# Minibinder variants against ribonuclease P protein

The target was the ribonuclease P protein component from Planctomycetota.

Target sequence: MTQFLFPKFRHLRKAGEFQHVYGLRQRAGDSHLLIFAAANSHPYTRIGLSVSKKHGNAVTRQRIKRLMREAFRLSQHEIPGGLDLILIPRQDSGAGLEDYQTSLLRLSRKLARRLLPEIRDEDGRPAAQGNSREGG

Starting binder: DEENMSPEEKKENRLLELYLIKFMALLKLFIAKEARKGKKVSEATQMEYLHEFPAFVEKGTAKEFVDEFEKFVDKVQ

Predicted structure:
């Protein structure tokens, strides 16, 4: 039975979590999204959304947030686990749900290869490495 | 990565890193200055800064970002 349930969606919400991810300066982007990332210690990936007032009024910002959350919810089984991601929508991209899904998958896989270099499995944990001791 | 980036993308990438370093330093300095006054910068206030920073990085120049952030810090003092 394939499940798209998201009963305990994990968001990055704390300023310290955002500062940590941003502080590592690991990012990737395309025409729809800019994503910052850090490896985490969970088997799953978490997302934070960063939608500024320059992206539009409150209605527009809520629509963009809803689309990005839905893109993650629908793609969570294909997104590499073990990452904390901050999603930043490109301004004026005209992105819809499928655009965000495609970008999220492409960019998260790129970031996972960079940040989880040894082995990435369905659990998304750093396999043989164990921790961040291998940081450069 | 260098392999998948045009020269313009590499330049933008370096600028984004510089902006992020400066932004994080300014945020930490602001928090420290408030702490010396016996004040705590709330989580909500910190998140306001963190949510607005990426918009400048996407469309602004280094100068525009620094100018806007410094104006905000001055207002809070």
């Amino acid at each position: 039975m394939t499940q798209f349930l998201f009963p305990k969606f994990r968001h990055l919400r704390k300023a310290g979590e955002f500062q940590h991810v941003y502080g590592l300066r690991q990012r990737a982007g395309d025409s729809h999204l800019l994503i910052f990332a850090a490896a985490n210690s969970h088997p799953y990936t978490r997302i934070g959304l960063s939608v500024s007032k320059k992206h539009g009024n409150a209605v527009t910002r809520q629509r963009i947030k809803r689309l990005m959350r839905e893109a993650f919810r629908l793609s969570q089984h294909e997104i590499p686990g073990g990452l904390d991601l901050i999603l930043i929508p490109r301004q004026d991209s005209g992105a819809g749900l499928e655009d965000y899904q495609t970008s999220l998958l492409r960019l998260s896989r790129k970031l996972a290869r960079r940040l989880l270099p040894e082995i990435r499995d369905e659990d998304g944990r750093p396999a043989a490495q164990g921790n961040s001791r291998e940081g450069g | 990565d260098e392999e998948n980036m045009s020269p313009e993308e590499k330049k933008e990438n370096r600028l984004l890193e510089l902006y992020l370093i400066k932004f994080m330093a300014l945020l930490k300095l602001f928090i420290a200055k408030e702490a010396r006054k016996g004040k705590k910068v709330s989580e909500a206030t910190q998140m306001e800064y963190l949510h607005e920073f990426p918009a400048f990085v996407e469309k602004g120049t280094a100068k525009e970002f620094v100018d806007e952030f410094e104006k905000f810090v001055d207002k809070v003092q």

Every structure and effect reported here came from computational prediction, not from measurement.

## The Phe18 surface and the Arg25/Arg27 patch

The first mutant, p.Met47Glu, was predicted to lose much of the starting binder's affinity. Met47, in binder helix 2, had rested against target Ala15 and Phe18, and with glutamate there the binder could not be placed reliably. Burying a charge on this nonpolar surface was probably too costly.

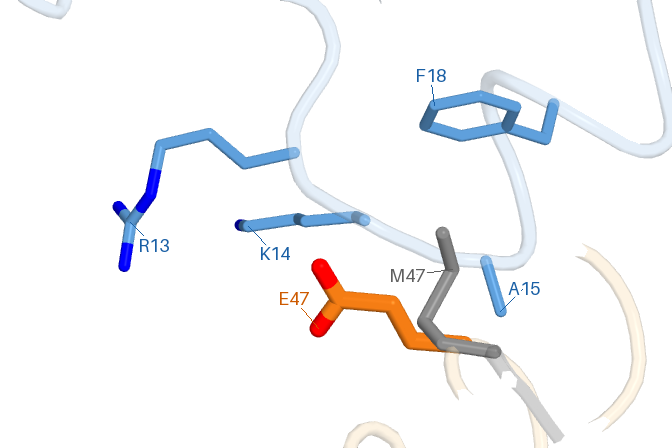
The p.Met47Glu site near target Ala15 and Phe18, with the old side chain in gray, the new one in orange and target residues in blue. Only one of the repeated predictions is pictured each time, with dashes for its possible hydrogen bonds; only those that persist from model to model count as bonds in the text.

Modelled next was p.Glu17Asp/p.Ile21Leu, in helix 1, which appeared to enhance binding and became the working design. Both positions touched target Arg25 before and after, but the shorter Asp17 also formed salt bridges with target Arg25 and Arg27. That pairing was a plausible source of the gain, although neither change was made alone.

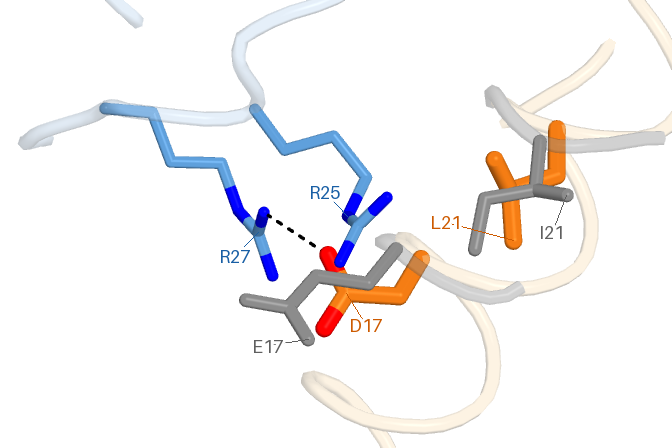
The p.Glu17Asp/p.Ile21Leu changes beside target Arg25 and Arg27.

Mutant p.Leu50Lys showed a large loss in predicted affinity. In helix 2, Leu50 had nestled among target Ala15, Phe18, Gln19 and Tyr22, whereas lysine left no dependable model of the complex. This largely nonpolar surface again seemed to reject a charge.

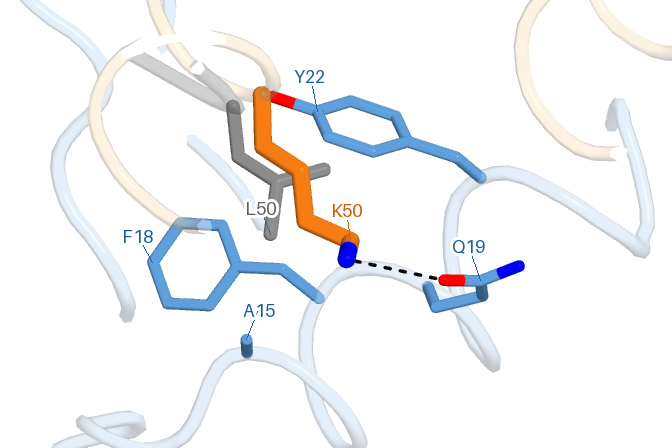
The p.Leu50Lys site among target Ala15, Phe18, Gln19 and Tyr22.

The p.Leu16Phe/p.Asp17Met mutant was expected to lose affinity. Binder Phe16 kept leucine's contact with target Arg27 and also reached Phe36, but Met17 could form neither of aspartate's salt bridges. The backbone of binder Asn13 also lost its hydrogen bond to target Arg27. These polar losses may have outweighed the added aromatic contact.

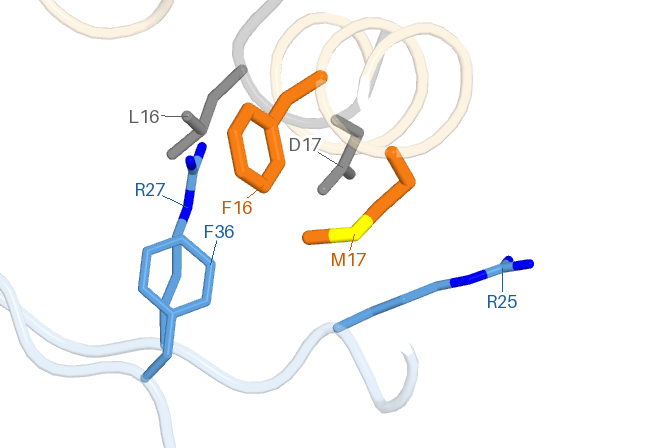
The p.Leu16Phe/p.Asp17Met changes with target Arg25, Arg27 and Phe36.

## Helix 2 at positions 56 and 50

In the model, p.Phe56Ala appeared to improve binding, and it was carried forward. Neither side chain held a lasting contact with the target in this comparison. Nearby, binder His51 gained a hydrogen bond to target Ser50, while binder Glu52 lost its packing against target Ser52 and Lys53. Removing the bulky ring may have let helix 2 settle differently, but the contacts gave no clear explanation.

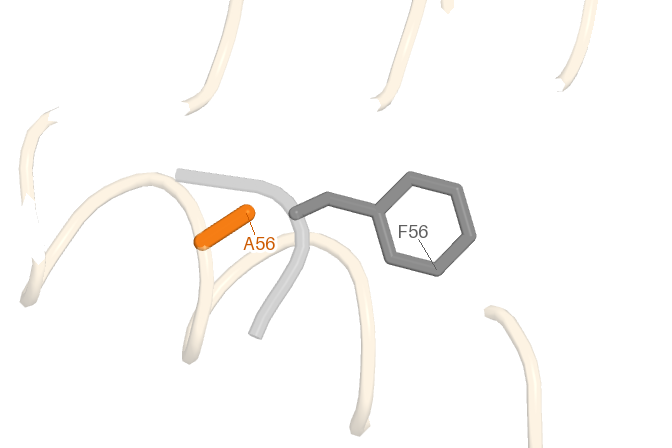
The p.Phe56Ala site, with no target residue close enough to draw.

For p.Leu50Met, the computed result was a steep drop in affinity. Methionine retained target Gln19 and Tyr22 and touched Phe18, but gave up leucine's contact with target Ala15 and its backbone hydrogen bond to Tyr22. Hydrophobicity alone seemed insufficient here, with branched leucine probably fitting better than a longer, flexible chain.

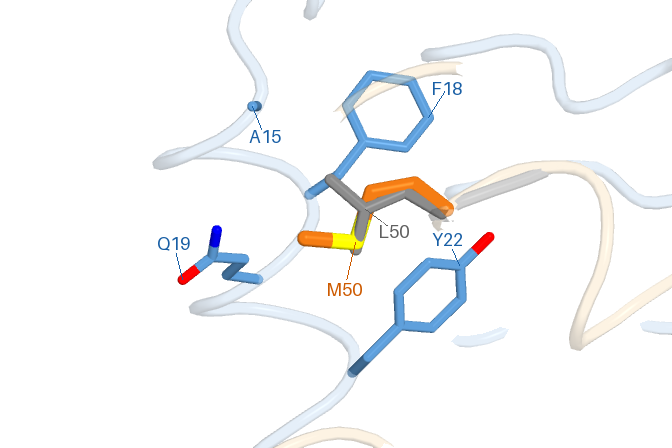
The p.Leu50Met change among target Ala15, Phe18, Gln19 and Tyr22.

## Polar contacts at Arg25, Arg27 and the Gln91 loop

The p.Leu16Thr mutant was predicted to keep the affinity of the working design and, like every neutral mutant, was not carried forward. Threonine lay against target Arg27 as leucine had, and binder Leu20 lost contact with target Phe36 at no evident cost.

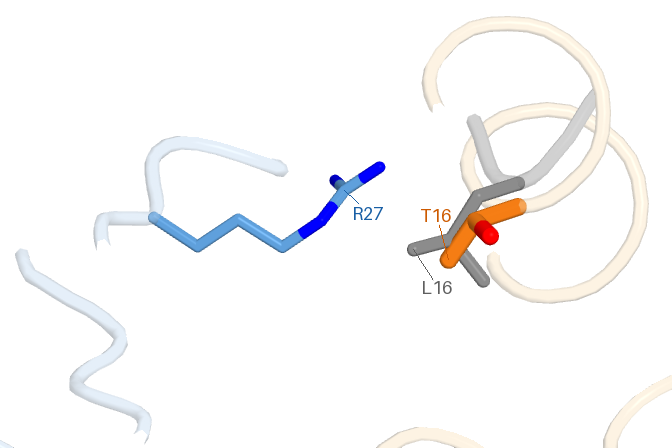
The p.Leu16Thr change beside target Arg27.

When p.Lys59Gln was modelled, binding appeared unaffected. Binder Lys59 had touched Gln91 in a target loop, and glutamine added a hydrogen bond to it and a contact with target Lys54. Such polar bonds may bring little when water can supply similar ones.

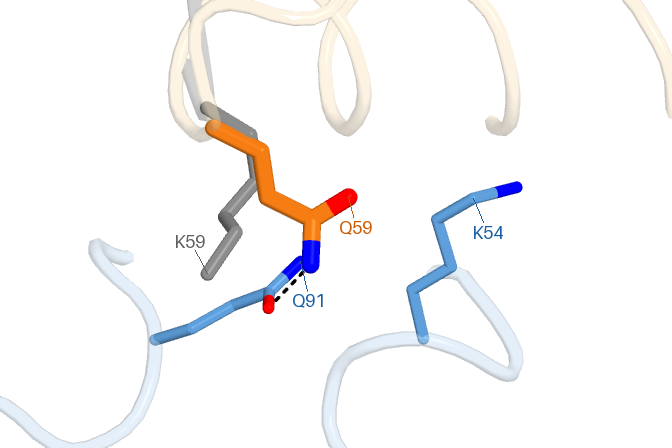
The p.Lys59Gln change with target Lys54 and Gln91.

Mutant p.Leu21Glu gave essentially no change in predicted affinity. Glutamate kept leucine's contact with target Arg25 and added a salt bridge, but binder Asp17 lost its own bridge to that arginine. One acid seemed simply to replace the other.

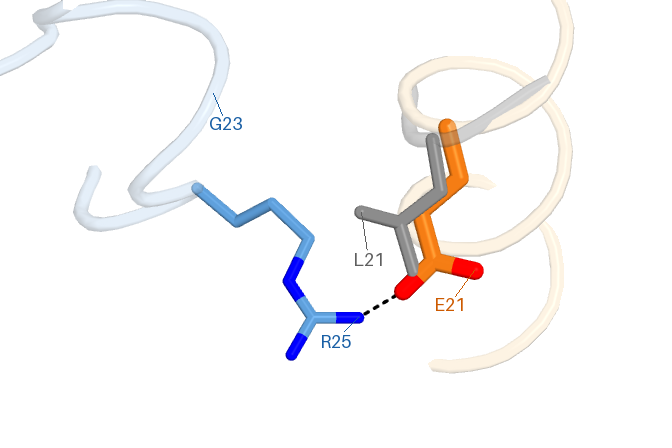
The p.Leu21Glu change near target Gly23 and Arg25.

On its own, p.Asp17Met was predicted to weaken binding severely. Methionine still touched target Arg25, but the salt bridges to Arg25 and Arg27 vanished, as did the hydrogen bonds from the binder's Asn13 backbone to target Arg27 and from binder Gln46 to target Gln19. This isolated change supported the need for an acid at position 17.

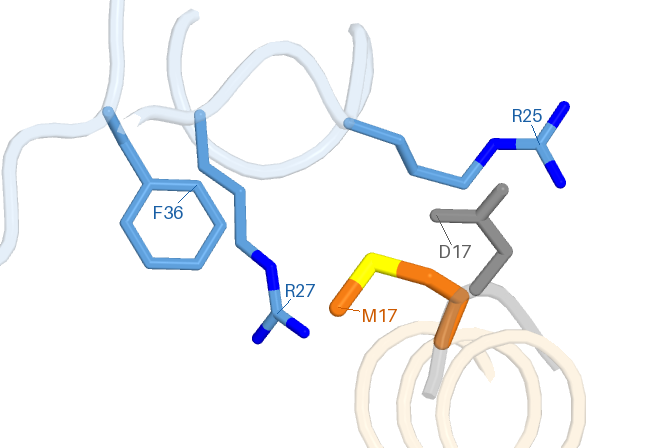
The p.Asp17Met change with target Arg25, Arg27 and Phe36.

The modelled pair p.Glu58Asp/p.Lys59Thr appeared to leave binding as it was. The shorter Asp58 gained a salt bridge with target Arg90 but no longer lay against target Ile88 and Gln91, while Thr59 preserved lysine's contact with Gln91. Gains and losses may have cancelled.

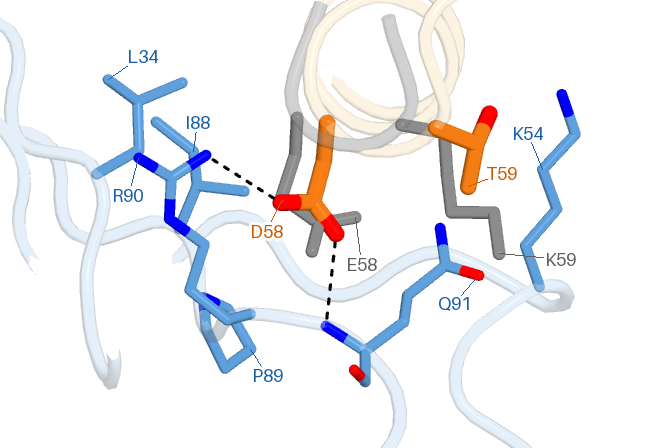
The p.Glu58Asp/p.Lys59Thr changes near target Ile88, Arg90 and Gln91.

## The central surface and its edges

Mutant p.Leu50Val came out with lower computed affinity. Valine touched target Ala15, Phe18 and Tyr22 but lacked leucine's contact with Gln19 and its backbone hydrogen bond to Tyr22. Together with the lysine and methionine results, this suggested a site sensitive to reach and shape as well as polarity.

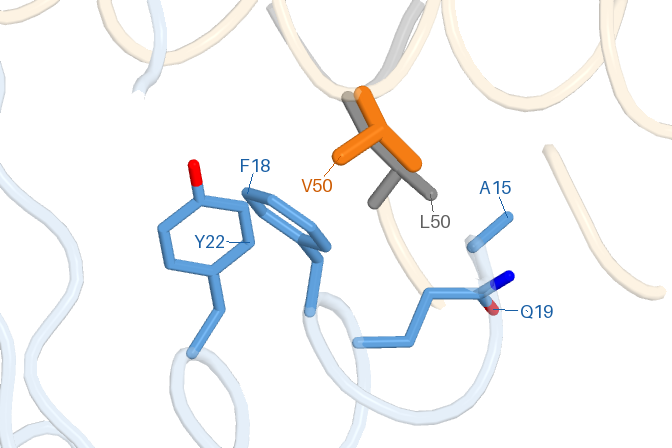
The p.Leu50Val change among target Ala15, Phe18, Gln19 and Tyr22.

The p.Glu48Asp mutant was expected to bind about as well as the working design. Shortening this helix 2 acid removed its salt bridge to target Lys53 and left no persistent contact, so that bridge probably contributed little.

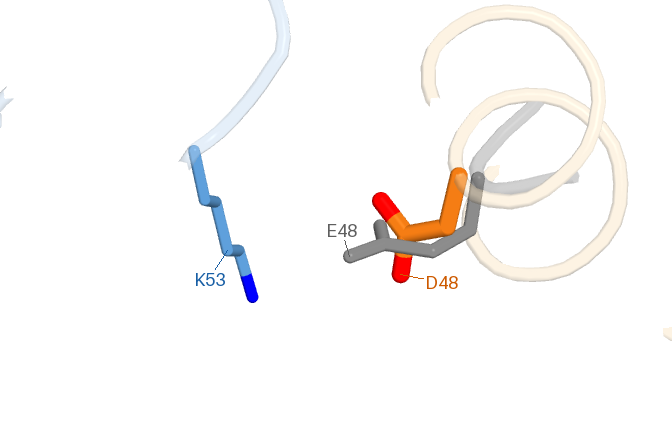
The p.Glu48Asp change near target Lys53.

As modelled, p.Gln46Thr/p.Glu58Phe appeared to impair binding greatly. Binder Thr46 stayed against target Ala15 but lost glutamine's hydrogen bond to Gln19. Binder Phe58 gave up glutamate's hydrogen bonds to target Arg90 and Gln91 while spreading onto target Leu33, Leu34 and Pro89. The extra nonpolar contact evidently did not compensate, though neither change could be blamed alone.

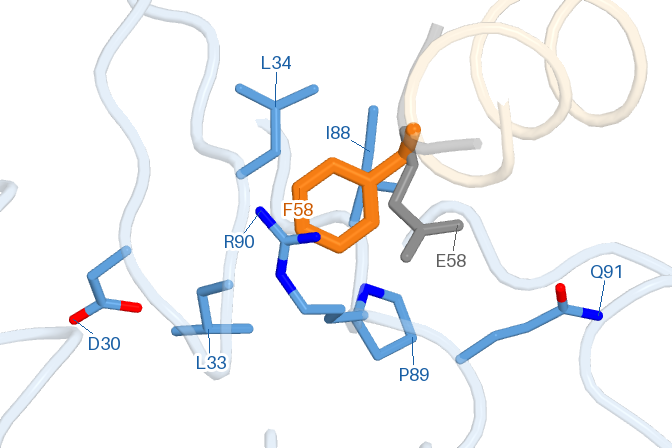
The p.Glu58Phe change with target Leu33, Leu34, Ile88, Pro89, Arg90 and Gln91.

For p.Leu21Val, predicted affinity stayed level. The smaller valine only grazed target Arg25, which leucine had leaned on, and binder Asp17 lost its salt bridge to that residue. This hinted that target Arg27 was the more important partner for Asp17.

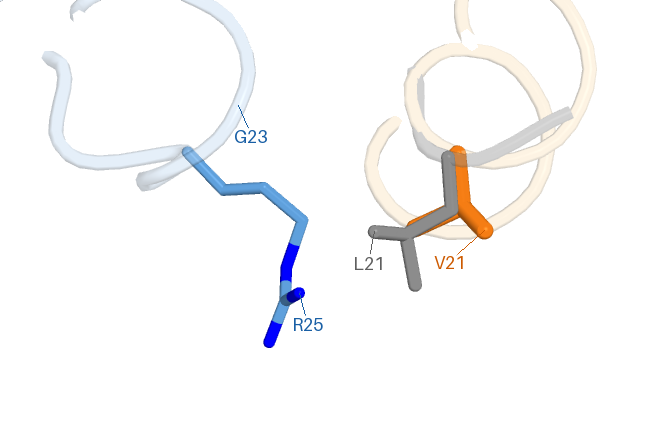
The p.Leu21Val change near target Gly23 and Arg25.

The p.Glu58Ser mutant was predicted to retain affinity. Serine lost glutamate's hydrogen bonds to target Arg90 and Gln91 and only skimmed the surrounding surface. Those bonds therefore looked dispensable, so the loss with p.Gln46Thr/p.Glu58Phe more likely came from replacing Gln46, from the bulk of Phe58, or from both.

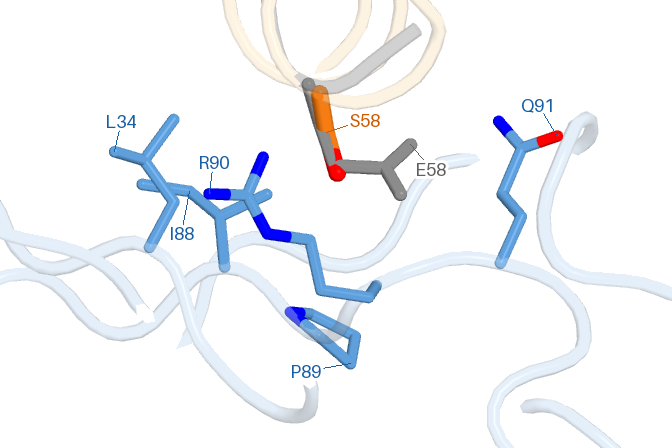
The p.Glu58Ser change near target Leu34, Ile88, Pro89, Arg90 and Gln91.

## Helix 1 opposite Tyr22 and Arg25

Modelling p.Met24Leu indicated stronger binding, and the change joined the working design. Methionine had touched only target Gln19, whereas leucine also reached Tyr22. Its branched end probably covered the aromatic ring better, extending the nonpolar contact made by binder Leu20 and Leu50.

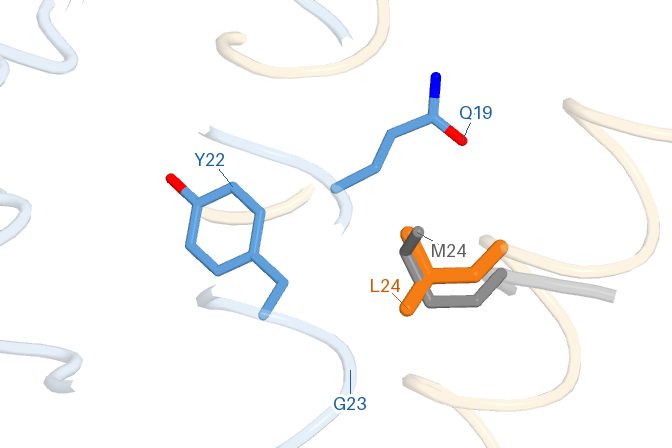
The p.Met24Leu change with target Gln19, Tyr22 and Gly23.

Mutant p.Leu20Arg suffered a large fall in computed affinity. Leucine had lain against target Tyr22 and Arg25. Arginine made a hydrogen bond to the Tyr22 backbone but lost the packing there and brought positive charge close to target Arg25 and Arg27. Repulsion was a likely cause, and the binder's Asn13 backbone again lost its bond to Arg27.

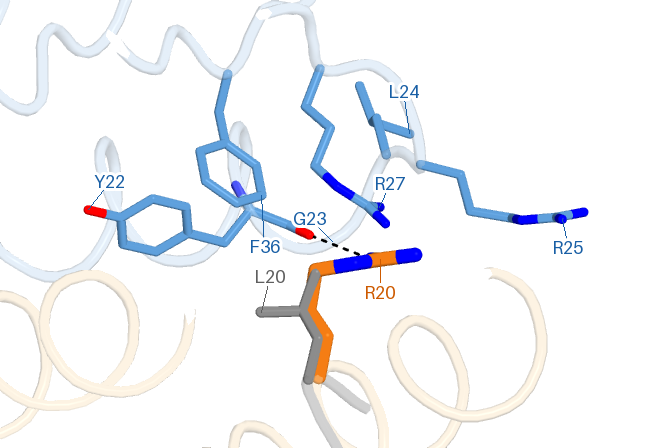
The p.Leu20Arg change near target Tyr22, Arg25, Arg27 and Phe36.

The p.Leu21Pro mutant was predicted to gain affinity and was kept. Proline had much less contact with target Arg25 than leucine, but binder Leu16 and Leu20 now met target Phe36, and binder Glu12 formed a salt bridge with target Arg90. Proline usually disrupts helices, and here it may have bent or shifted helix 1 into a better position.

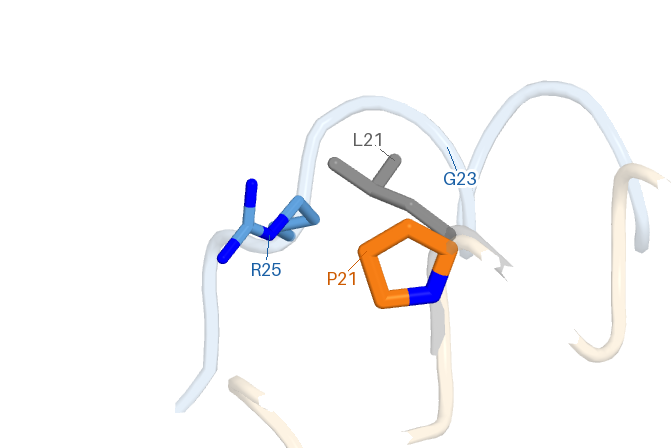
The p.Leu21Pro change near target Gly23 and Arg25.

## The interface as a whole

The best design carried p.Glu17Asp/p.Ile21Pro/p.Met24Leu/p.Phe56Ala. Its interface was modelled with confidence, and its predicted binding was far better than that of the starting binder.

Final binder: DEENMSPEEKKENRLLDLYLPKFLALLKLFIAKEARKGKKVSEATQMEYLHEFPAAVEKGTAKEFVDEFEKFVDKVQ

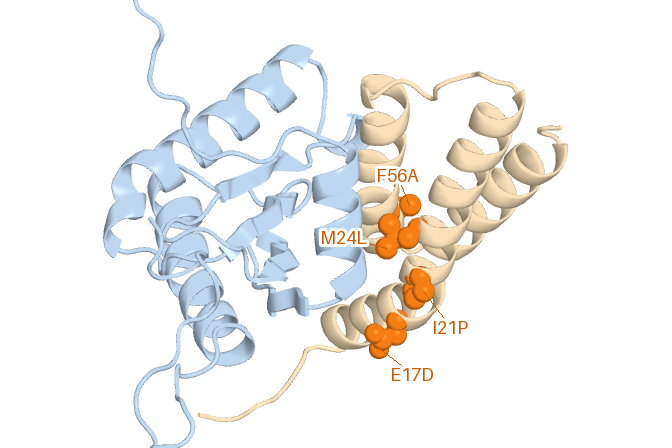
The final complex, with the target in pale blue, the binder in pale orange and side chains that differ from the start as orange spheres.

The predictions favored a closely fitted nonpolar center, with binder Met47 and Leu50 over target Ala15 and Phe18, and binder Leu20, Leu24 and Leu50 around target Tyr22. Beside it, they favored a short acid at binder position 17 facing target Arg25 and Arg27, with binder Asn13 hydrogen bonded to Arg27. Binder Gln46 may also be worth keeping for its bond to target Gln19. Binder Pro21 and Ala56 seemed to help indirectly and might not transfer to another scaffold.

Binder positions 16, 48, 58 and 59 tolerated smaller polar side chains, and extra polar bonds at 58 and 59 brought no predicted benefit. The predictions argued against charge in the nonpolar center, a longer or shorter substitute for Leu50, a positive residue at position 20 and removal of the acid at position 17.